Minibinder design against an Apea-like HEPN domain from Bartonella apis

The target was an Apea-like HEPN domain-containing protein from Bartonella apis, possibly represented here by only one of its domains. The binder was a helical minibinder of 79 residues.

Target sequence: MLAHINEPGLRTRLKSYWDIFCEELNDTFPAIKKNDIINKLVETRNYYAHRPDKSENVLTGYELLRAVNIVKMISHLAILKKIGVDTKGIGKIMKKERFIY

Starting binder sequence: MLSKLKKKIKKSIDKEILQLLYLIAYFFLIYIKRKPSKSEQGKLIKKSLKNLAKFLKKLKKKSDDDDSSFVSSIIKNIN

Predicted starting complex, target first:
């Protein structure tokens, strides 16, 4: 099952990654606010995994696909950092090359 | 050089990054189940999920049995 996705630490992990890559994420997704998107990601996972009352933050349709692109960007940045690639400025390059939706 | 980079990327994926990759797979699966797979967009998302599941299967030594079972279920169900 998806036990690791449901661990209580997801919000904390997303906040930590956002803080580390704030410049890159703001470059790629300038209209997205940190707390807004993290709430949407966490509440969407919780809604479909646990079926609480649906909140206004639960993503559907194209919003869900956009959320996937944001998580993909975070995961790519985290991997690049671990292999020793400097990530500063990469958000503008990725936006310019249209690697992210 | 691509082969060397792929090995370096696989070594870099720890438990925290793996959690993000499973979240991506989960959201793709939710999207596909709520939209018909016959649409062009549904077909592209299904292909992306299949590729991600294959990648996650190659990393199964880093995941527990529940995660490996989820990946195998994805691959079985998207054929």
């Amino acid at each position: 099952m998806l036990a690791h996705i449901n661990e209580p630490g997801l919000r904390t992990r997303l906040k930590s990654y956002w803080d580390i890559f704030c410049e890159e994420l703001n470059d790629t997704f300038p209209a997205i606010k940190k707390n807004d998107i993290i709430n949407k990601l966490v509440e969407t996972r919780n809604y479909y995994a646990h079926r609480p009352d649906k909140s206004e933050n639960v993503l559907t349709g194209y919003e869900l696909l956009r959320a996937v692109n944001i998580v993909k960007m975070i995961s790519h940045l985290a991997i690049l950092k671990k292999i020793g690639v400097d990530t500063k400025g990469i958000g503008k390059i990725m936006k310019k090359e249209r690697f992210i939706y | 050089m691509l082969s060397k980079l792929k090995k370096k990327i696989k070594k870099s994926i720890d438990k925290e990054i793996l959690q993000l990759l499973y979240l991506i797979a989960y959201f793709f699966l939710i999207y596909i189940k709520r939209k018909p797979s016959k649409s062009e967009q549904g077909k592209l998302i299904k292909k992306s999920l299949k590729n991600l599941a294959k990648f996650l299967k190659k990393l199964k030594k880093k995941s527990d049995d529940d995660d490996s079972s989820f990946v195998s279920s994805i691959i079985k169900n998207i054929n």

The site was a largely helical surface of the target, with nonpolar L64, L65, V68, V71, I79 and I83 alongside R13, Y17, R45, Y48 and K82. The starting binder laid its helix 2 across this surface, while helix 1 and the following loop met target I79, K82 and I83.

All structures were computed, and every change in binding reflects how a structure-predicting model rated the variant's interface, with nothing measured. Each step applied substitutions to the working design, the best binder up to that point, and was compared with it.

Step 1. F27Y, Y31F and D67N together were predicted to be strongly deleterious. Binder F27 had rested against target T44, R45, L64 and V68, Y31 against target G61 and L65, and D67 had only grazed target H4. The variant could not be placed reliably, so its contacts were unknown. A hydroxyl at position 27 may have been hard to bury, but no substitution was tested separately.

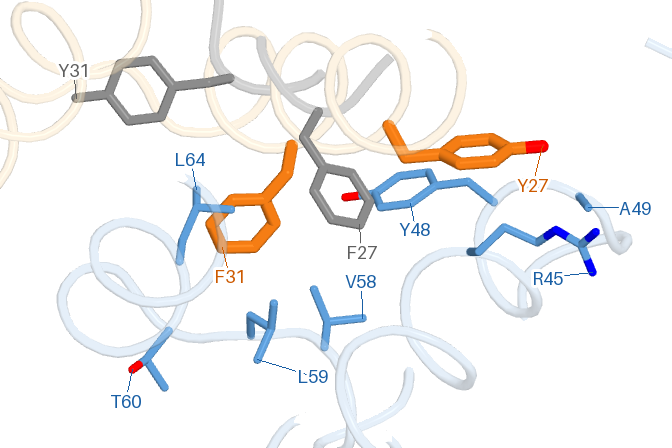
F27Y and Y31F near target R45, Y48 and L64, with old side chains in gray, new ones in orange and target residues in blue. The close-ups each come from a single predicted structure, whose polar contacts are dashed; a bond that most other predictions lack is treated as absent in the text.

Step 2. With Y22F, L23A and F27L, predicted affinity decreased sharply, and no dependable binding mode remained. Binder Y22 had been peripheral, whereas L23 had covered target R45 and V71 next to F27. Shrinking two neighboring side chains on helix 2 may have left too little nonpolar surface, though their effects could not be separated.

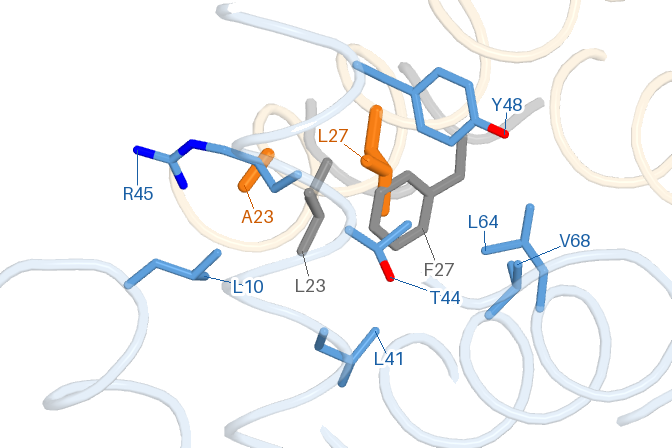
F27L and L23A, shown with target L41, R45, L64 and V68.

Step 3. I13L, D14W and E16K were computed to be highly unfavorable. Binder I13 had contacted target I79, D14 had formed a salt bridge with target K82, and E16 had lain against target R13. The variant's position was uncertain. Removing two acidic groups beside basic target residues, and adding a lysine there, plausibly spoiled the charge match.

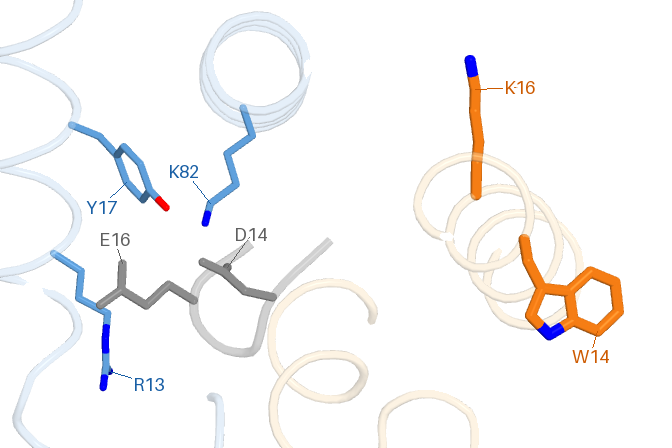
D14W and E16K, laid onto the earlier design's pose, with target R13, Y17 and K82.

Step 4. The variant carrying K8S, K15Y and D67N scored far below the working design and had no trustworthy placement. Binder K8 had leaned on target I83 and hydrogen-bonded to its backbone, a reach that serine would probably lack. Binder K15 and D67 had only brushed target H4. Any of the three changes could have contributed.

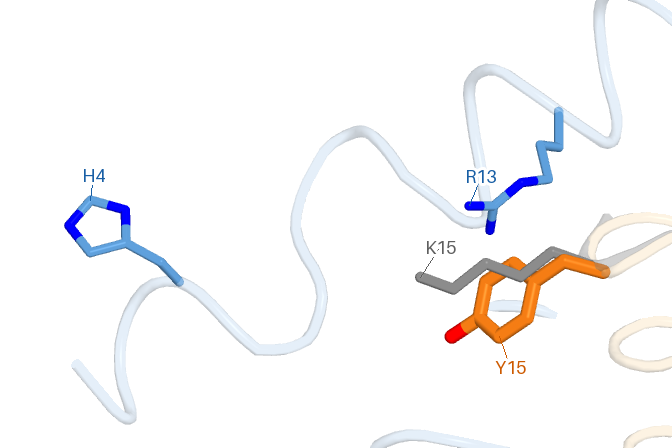
K15Y, shown with target H4 and R13.

Step 5. L5D alone made the modelled interaction much weaker, leaving the complex poorly defined. Binder L5, in helix 1, had made only marginal contact with target I83, so lost packing hardly explained the result. Aspartate is charged and a poor helix former, and it may have unsettled this part of the binder.

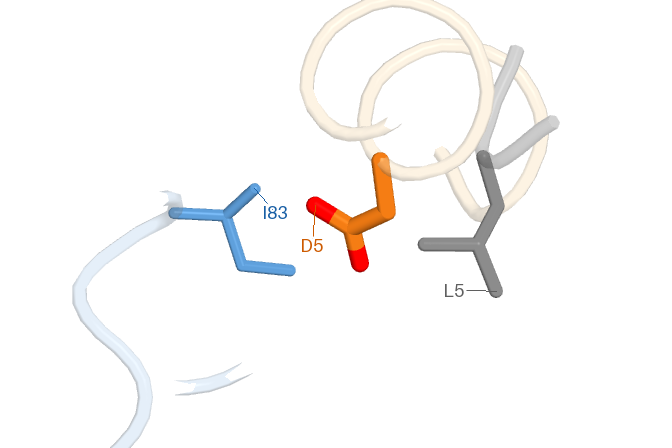
L5D beside target I83.

Step 6. I13N was predicted to be severely deleterious. Binder I13, in the loop between helices 1 and 2, had sat against target I79, and with asparagine the model found no convincing arrangement. A polar amide is a poor partner for isoleucine, which suggested that this loop position needed to be hydrophobic.

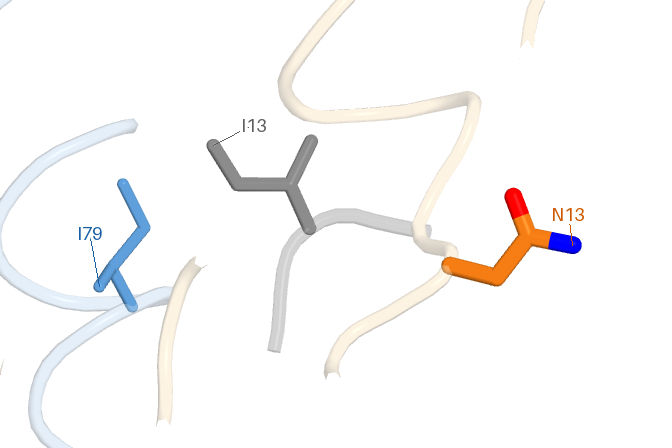
I13N, laid onto the earlier design's pose, beside target I79.

Step 7. After K15A, L20H and F27H, predicted affinity fell steeply, and the binder's location was unresolved. Binder K15 had contributed little contact, but L20 had fitted against target Y17, V71 and S75, and F27 against the patch around target L64 and V68. Two polar rings on the hydrophobic face of helix 2 were the likeliest cause.

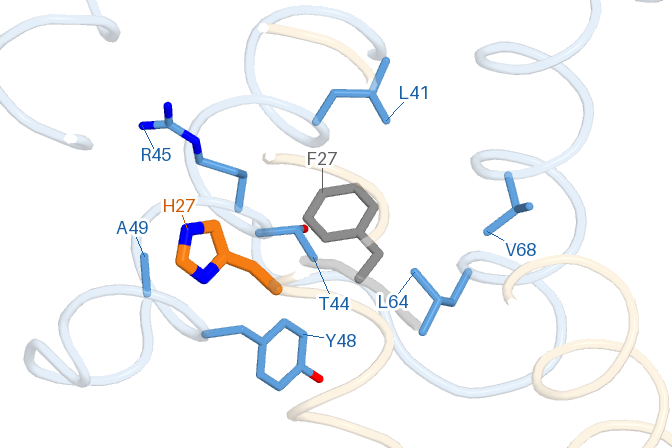
F27H among target T44, R45, L64 and V68.

Step 8. L21A scored far below the working design. Binder L21, in helix 2, had scarcely reached target S75, yet the alanine variant lacked a reliable binding mode. The contacts did not account for this, although the leucine may have supported the binder's own fold.

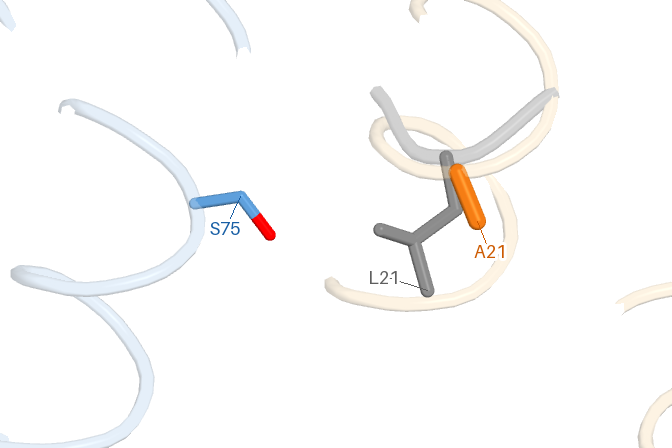
L21A beside target S75.

Step 9. F27L on its own increased predicted affinity. Binder L27 kept the contacts with target L64 and V68 and gave up those with target T44 and R45. A smaller aliphatic side chain apparently suited this patch better than an aromatic ring. The loss in step 2 therefore seemed to depend on L23A, Y22F or the combination. F27L entered the working design.

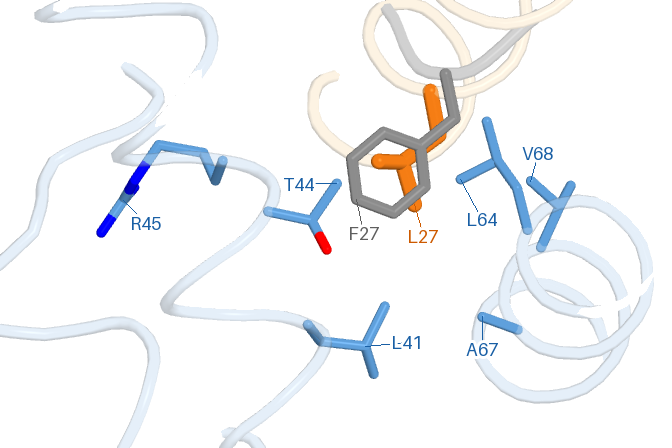
F27L, shown with target T44, R45, L64 and V68.

Step 10. I24V was predicted to be neutral. Binder V24 met target V71 and K72 just as isoleucine had, so the extra carbon seemed dispensable. Small changes elsewhere went both ways: binder L21 gained target S75, for example, while Y26 lost target R45. The substitution was not kept.

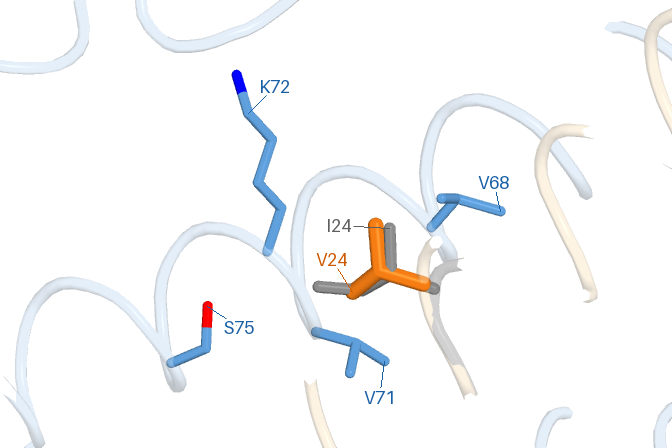
I24V facing target V68, V71, K72 and S75.

Step 11. S12A, I24L and R34E were computed to be favorable. Binder A12 settled against target K82, which serine had only skimmed, and L24 stayed on target V71 and K72. Binder E34 retained a hydrogen bond to target Y48 without the arginine's packing. Nearby, binder L23 picked up target L14, and L27 exchanged target L64 for L41 and V71. Helix 2 may have seated better, but no single change could be credited. All three were carried forward.

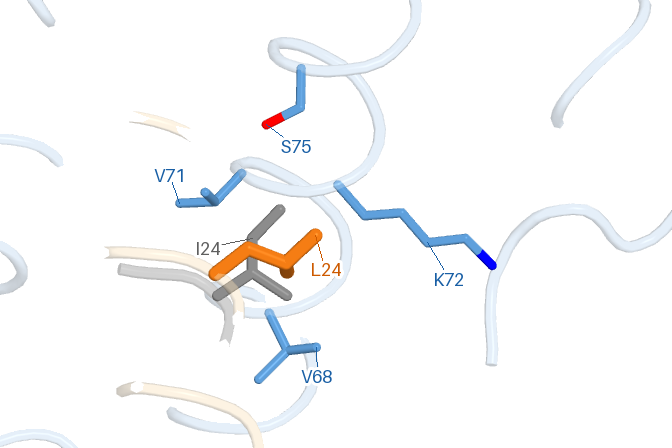
I24L, shown with target V68, V71, K72 and S75.

Step 12. With L27M, F28W and E34R, the modelled interaction got weaker. Of the leucine's partners, binder M27 held only target L41, losing V68 and V71. Binder W28 kept target V68 and traded Y101 for K72, while R34 added packing against target Y48 and L64. Those additions evidently did not compensate, perhaps because position 27 had left the two valines. The working design was unchanged.

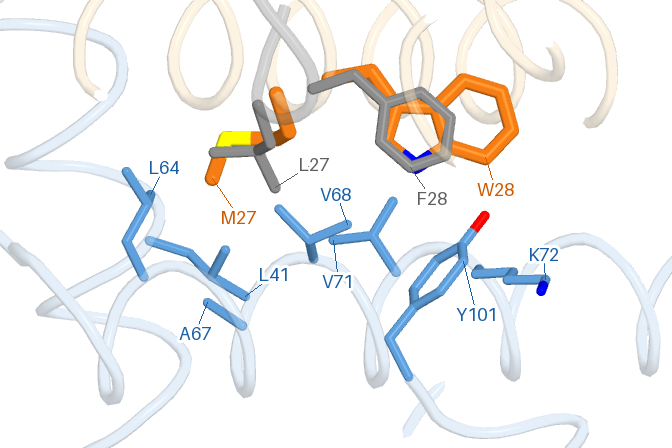
L27M and F28W near target L41, V68, V71 and K72.

Step 13. F28H, E34L and I45K lowered predicted affinity substantially. Binder H28 made only faint contact with target V68, where phenylalanine had covered both V68 and Y101. Binder L34 rested on target Y48 but could not hydrogen-bond to it, and K45 lost the isoleucine's contact with target Y101. Binder L27 also slipped from target L41 and V68 toward L64. The damage may have been cumulative, and none of the three was kept.

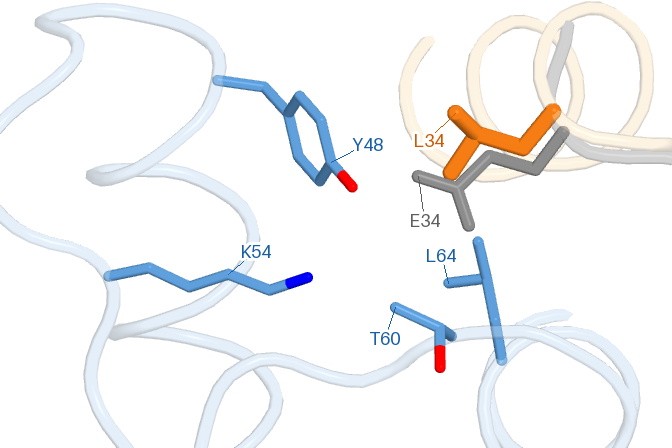
E34L, shown with target Y48, K54 and L64.

Step 14. L5Q left predicted affinity essentially unchanged and was not adopted. Binder Q5 had no persistent target contact, so the leucine's light touch on target I83 appeared unnecessary. This suggested that aspartate's charge or poor helix propensity had mattered in step 5, although the working design had changed in between.

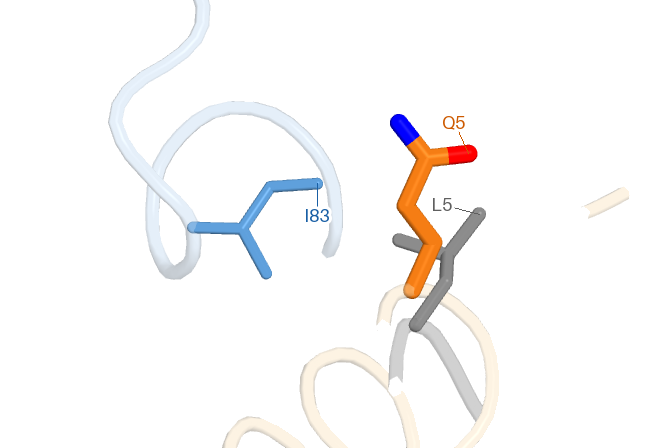
L5Q beside target I83.

Step 15. Y26M was predicted to be beneficial. Binder Y26 had lain against target R45 and Y48 and hydrogen-bonded to the backbone of target Y48 and A49. Methionine gave up those bonds and contacted target I5, T44 and R45. Binder Q19 also recovered a hydrogen bond to target R13, and L27 returned to target L64. The flexible side chain may have let helix 2 fit more closely. Y26M joined the working design.

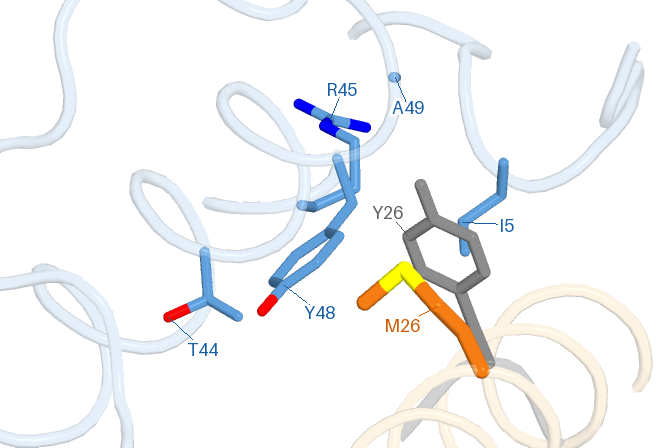
Y26M among target I5, T44, R45 and Y48.

Step 16. G42P was computed to be strongly unfavorable. Neither glycine nor proline at this helix 3 position made lasting contact with the target, and binder L23 merely moved from target L14 to R45. The contacts offered little explanation. Proline can distort a helix, which may have mattered in this particular sequence.

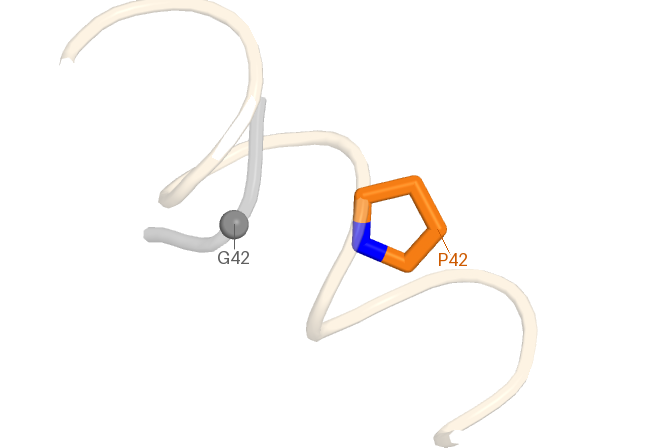
G42P, with no target residue close enough to be drawn.

Step 17. I17G caused a large decrease in predicted affinity. Binder I17, early in helix 2, had nestled against target A78, I79 and K82, whereas glycine only approached target Y17. Binder K8 also lost its hydrogen bond to the backbone of target I83. Removing the side chain probably left a gap and loosened the helix.

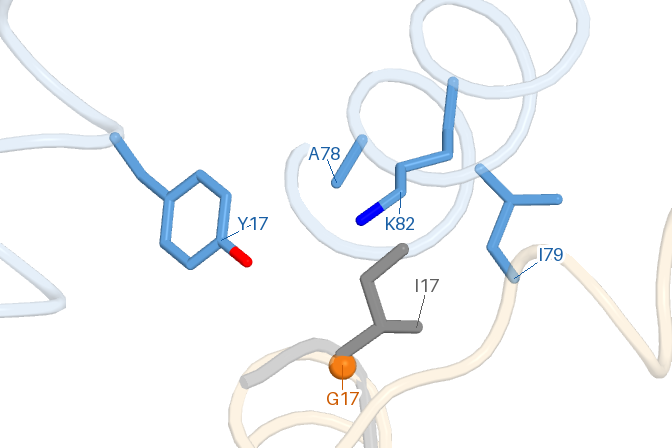
I17G facing target Y17, A78, I79 and K82.

Step 18. The variant with F28K, I30V and I78L scored above the working design. Binder K28 still touched target V68 but no longer Y101, and V30 preserved the contacts with target Y48 and L64. Binder L78, in the C-terminal loop, reached target I83 and V85, where isoleucine had found no regular partner. The binder also shifted on the target: A12 gained a backbone hydrogen bond to target K82, while K8 and I9 let go of target I83. The new hydrophobic contact was a plausible contributor but was not isolated. All three were retained.

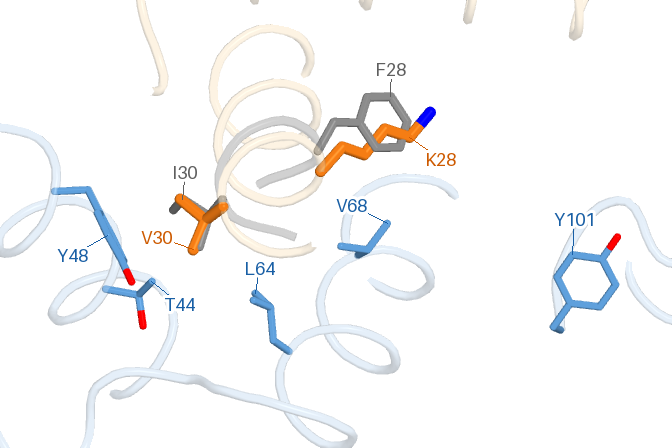
I30V and F28K, shown with target Y48, L64, V68 and Y101.

Step 19. I17V, Q19E and G42P together were predicted to be neutral and were not carried forward. Binder V17 kept target I79 but lost A78 and K82, suggesting that a smaller hydrophobic residue could suffice. Binder E19 lay against target L10 instead of hydrogen-bonding to R13. Binder P42 again stayed off the target, so its cost in step 16 apparently depended on the surrounding sequence or pose.

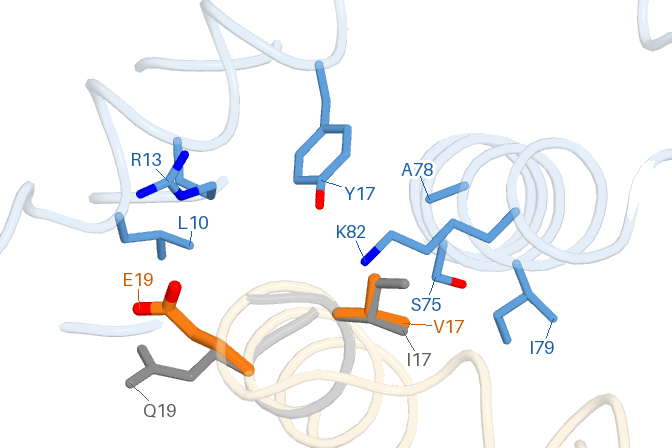
I17V and Q19E near target L10, R13, I79 and K82.

The best design overall came from step 18 and carried S12A, I24L, Y26M, F27L, F28K, I30V, R34E and I78L. It scored far above the starting binder, and its interface was predicted with confidence.

Final binder sequence: MLSKLKKKIKKAIDKEILQLLYLLAMLKLVYIKEKPSKSEQGKLIKKSLKNLAKFLKKLKKKSDDDDSSFVSSIIKNLN

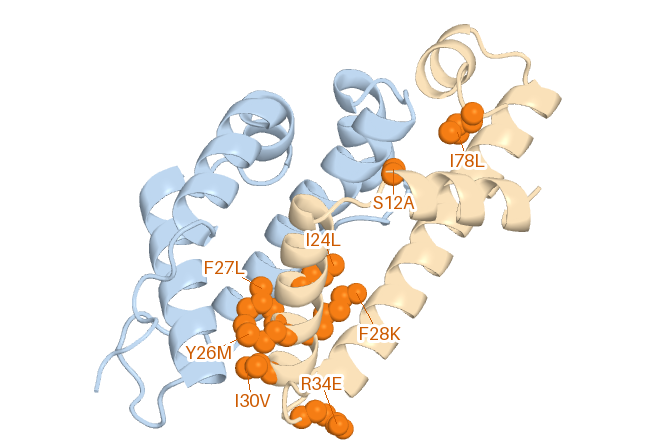
The whole final complex, with the target in pale blue, the binder in pale orange and side chains that differ from the start as orange spheres.

The predictions favored a continuous aliphatic face on binder helix 2. Leucines at 20, 23, 24 and 27 covered target Y17, L64, V68, V71 and S75, with M26 against target T44 and R45 and V30 against target Y48 and L64. The clearest gains came from replacing aromatics with leucine at 27 and methionine at 26. Target I79 was best served by hydrophobic residues at binder 13 and 17, and binder L21 joined them in the final model. On the polar margin, binder D14 paired with target K82, and E16 and Q19 met target R13.

The final model also used a second surface. Binder L52, F55, L56, L59, F70, I74 and L78 covered a patch including target L80, I83, V85, I90, I93 and F99, while binder K58 and K62 formed salt bridges with target E97. Of these binder positions, only 78 was varied, so their individual importance remained untested.

The predictions argued against aspartate at binder position 5, asparagine at 13, glycine at 17 and alanine at 21, with proline at 42 a context-dependent risk. Less certainly, because the changes came in groups, they disfavored histidines on the helix 2 face, alanine at 23 and loss of the acidic residues at 14 and 16.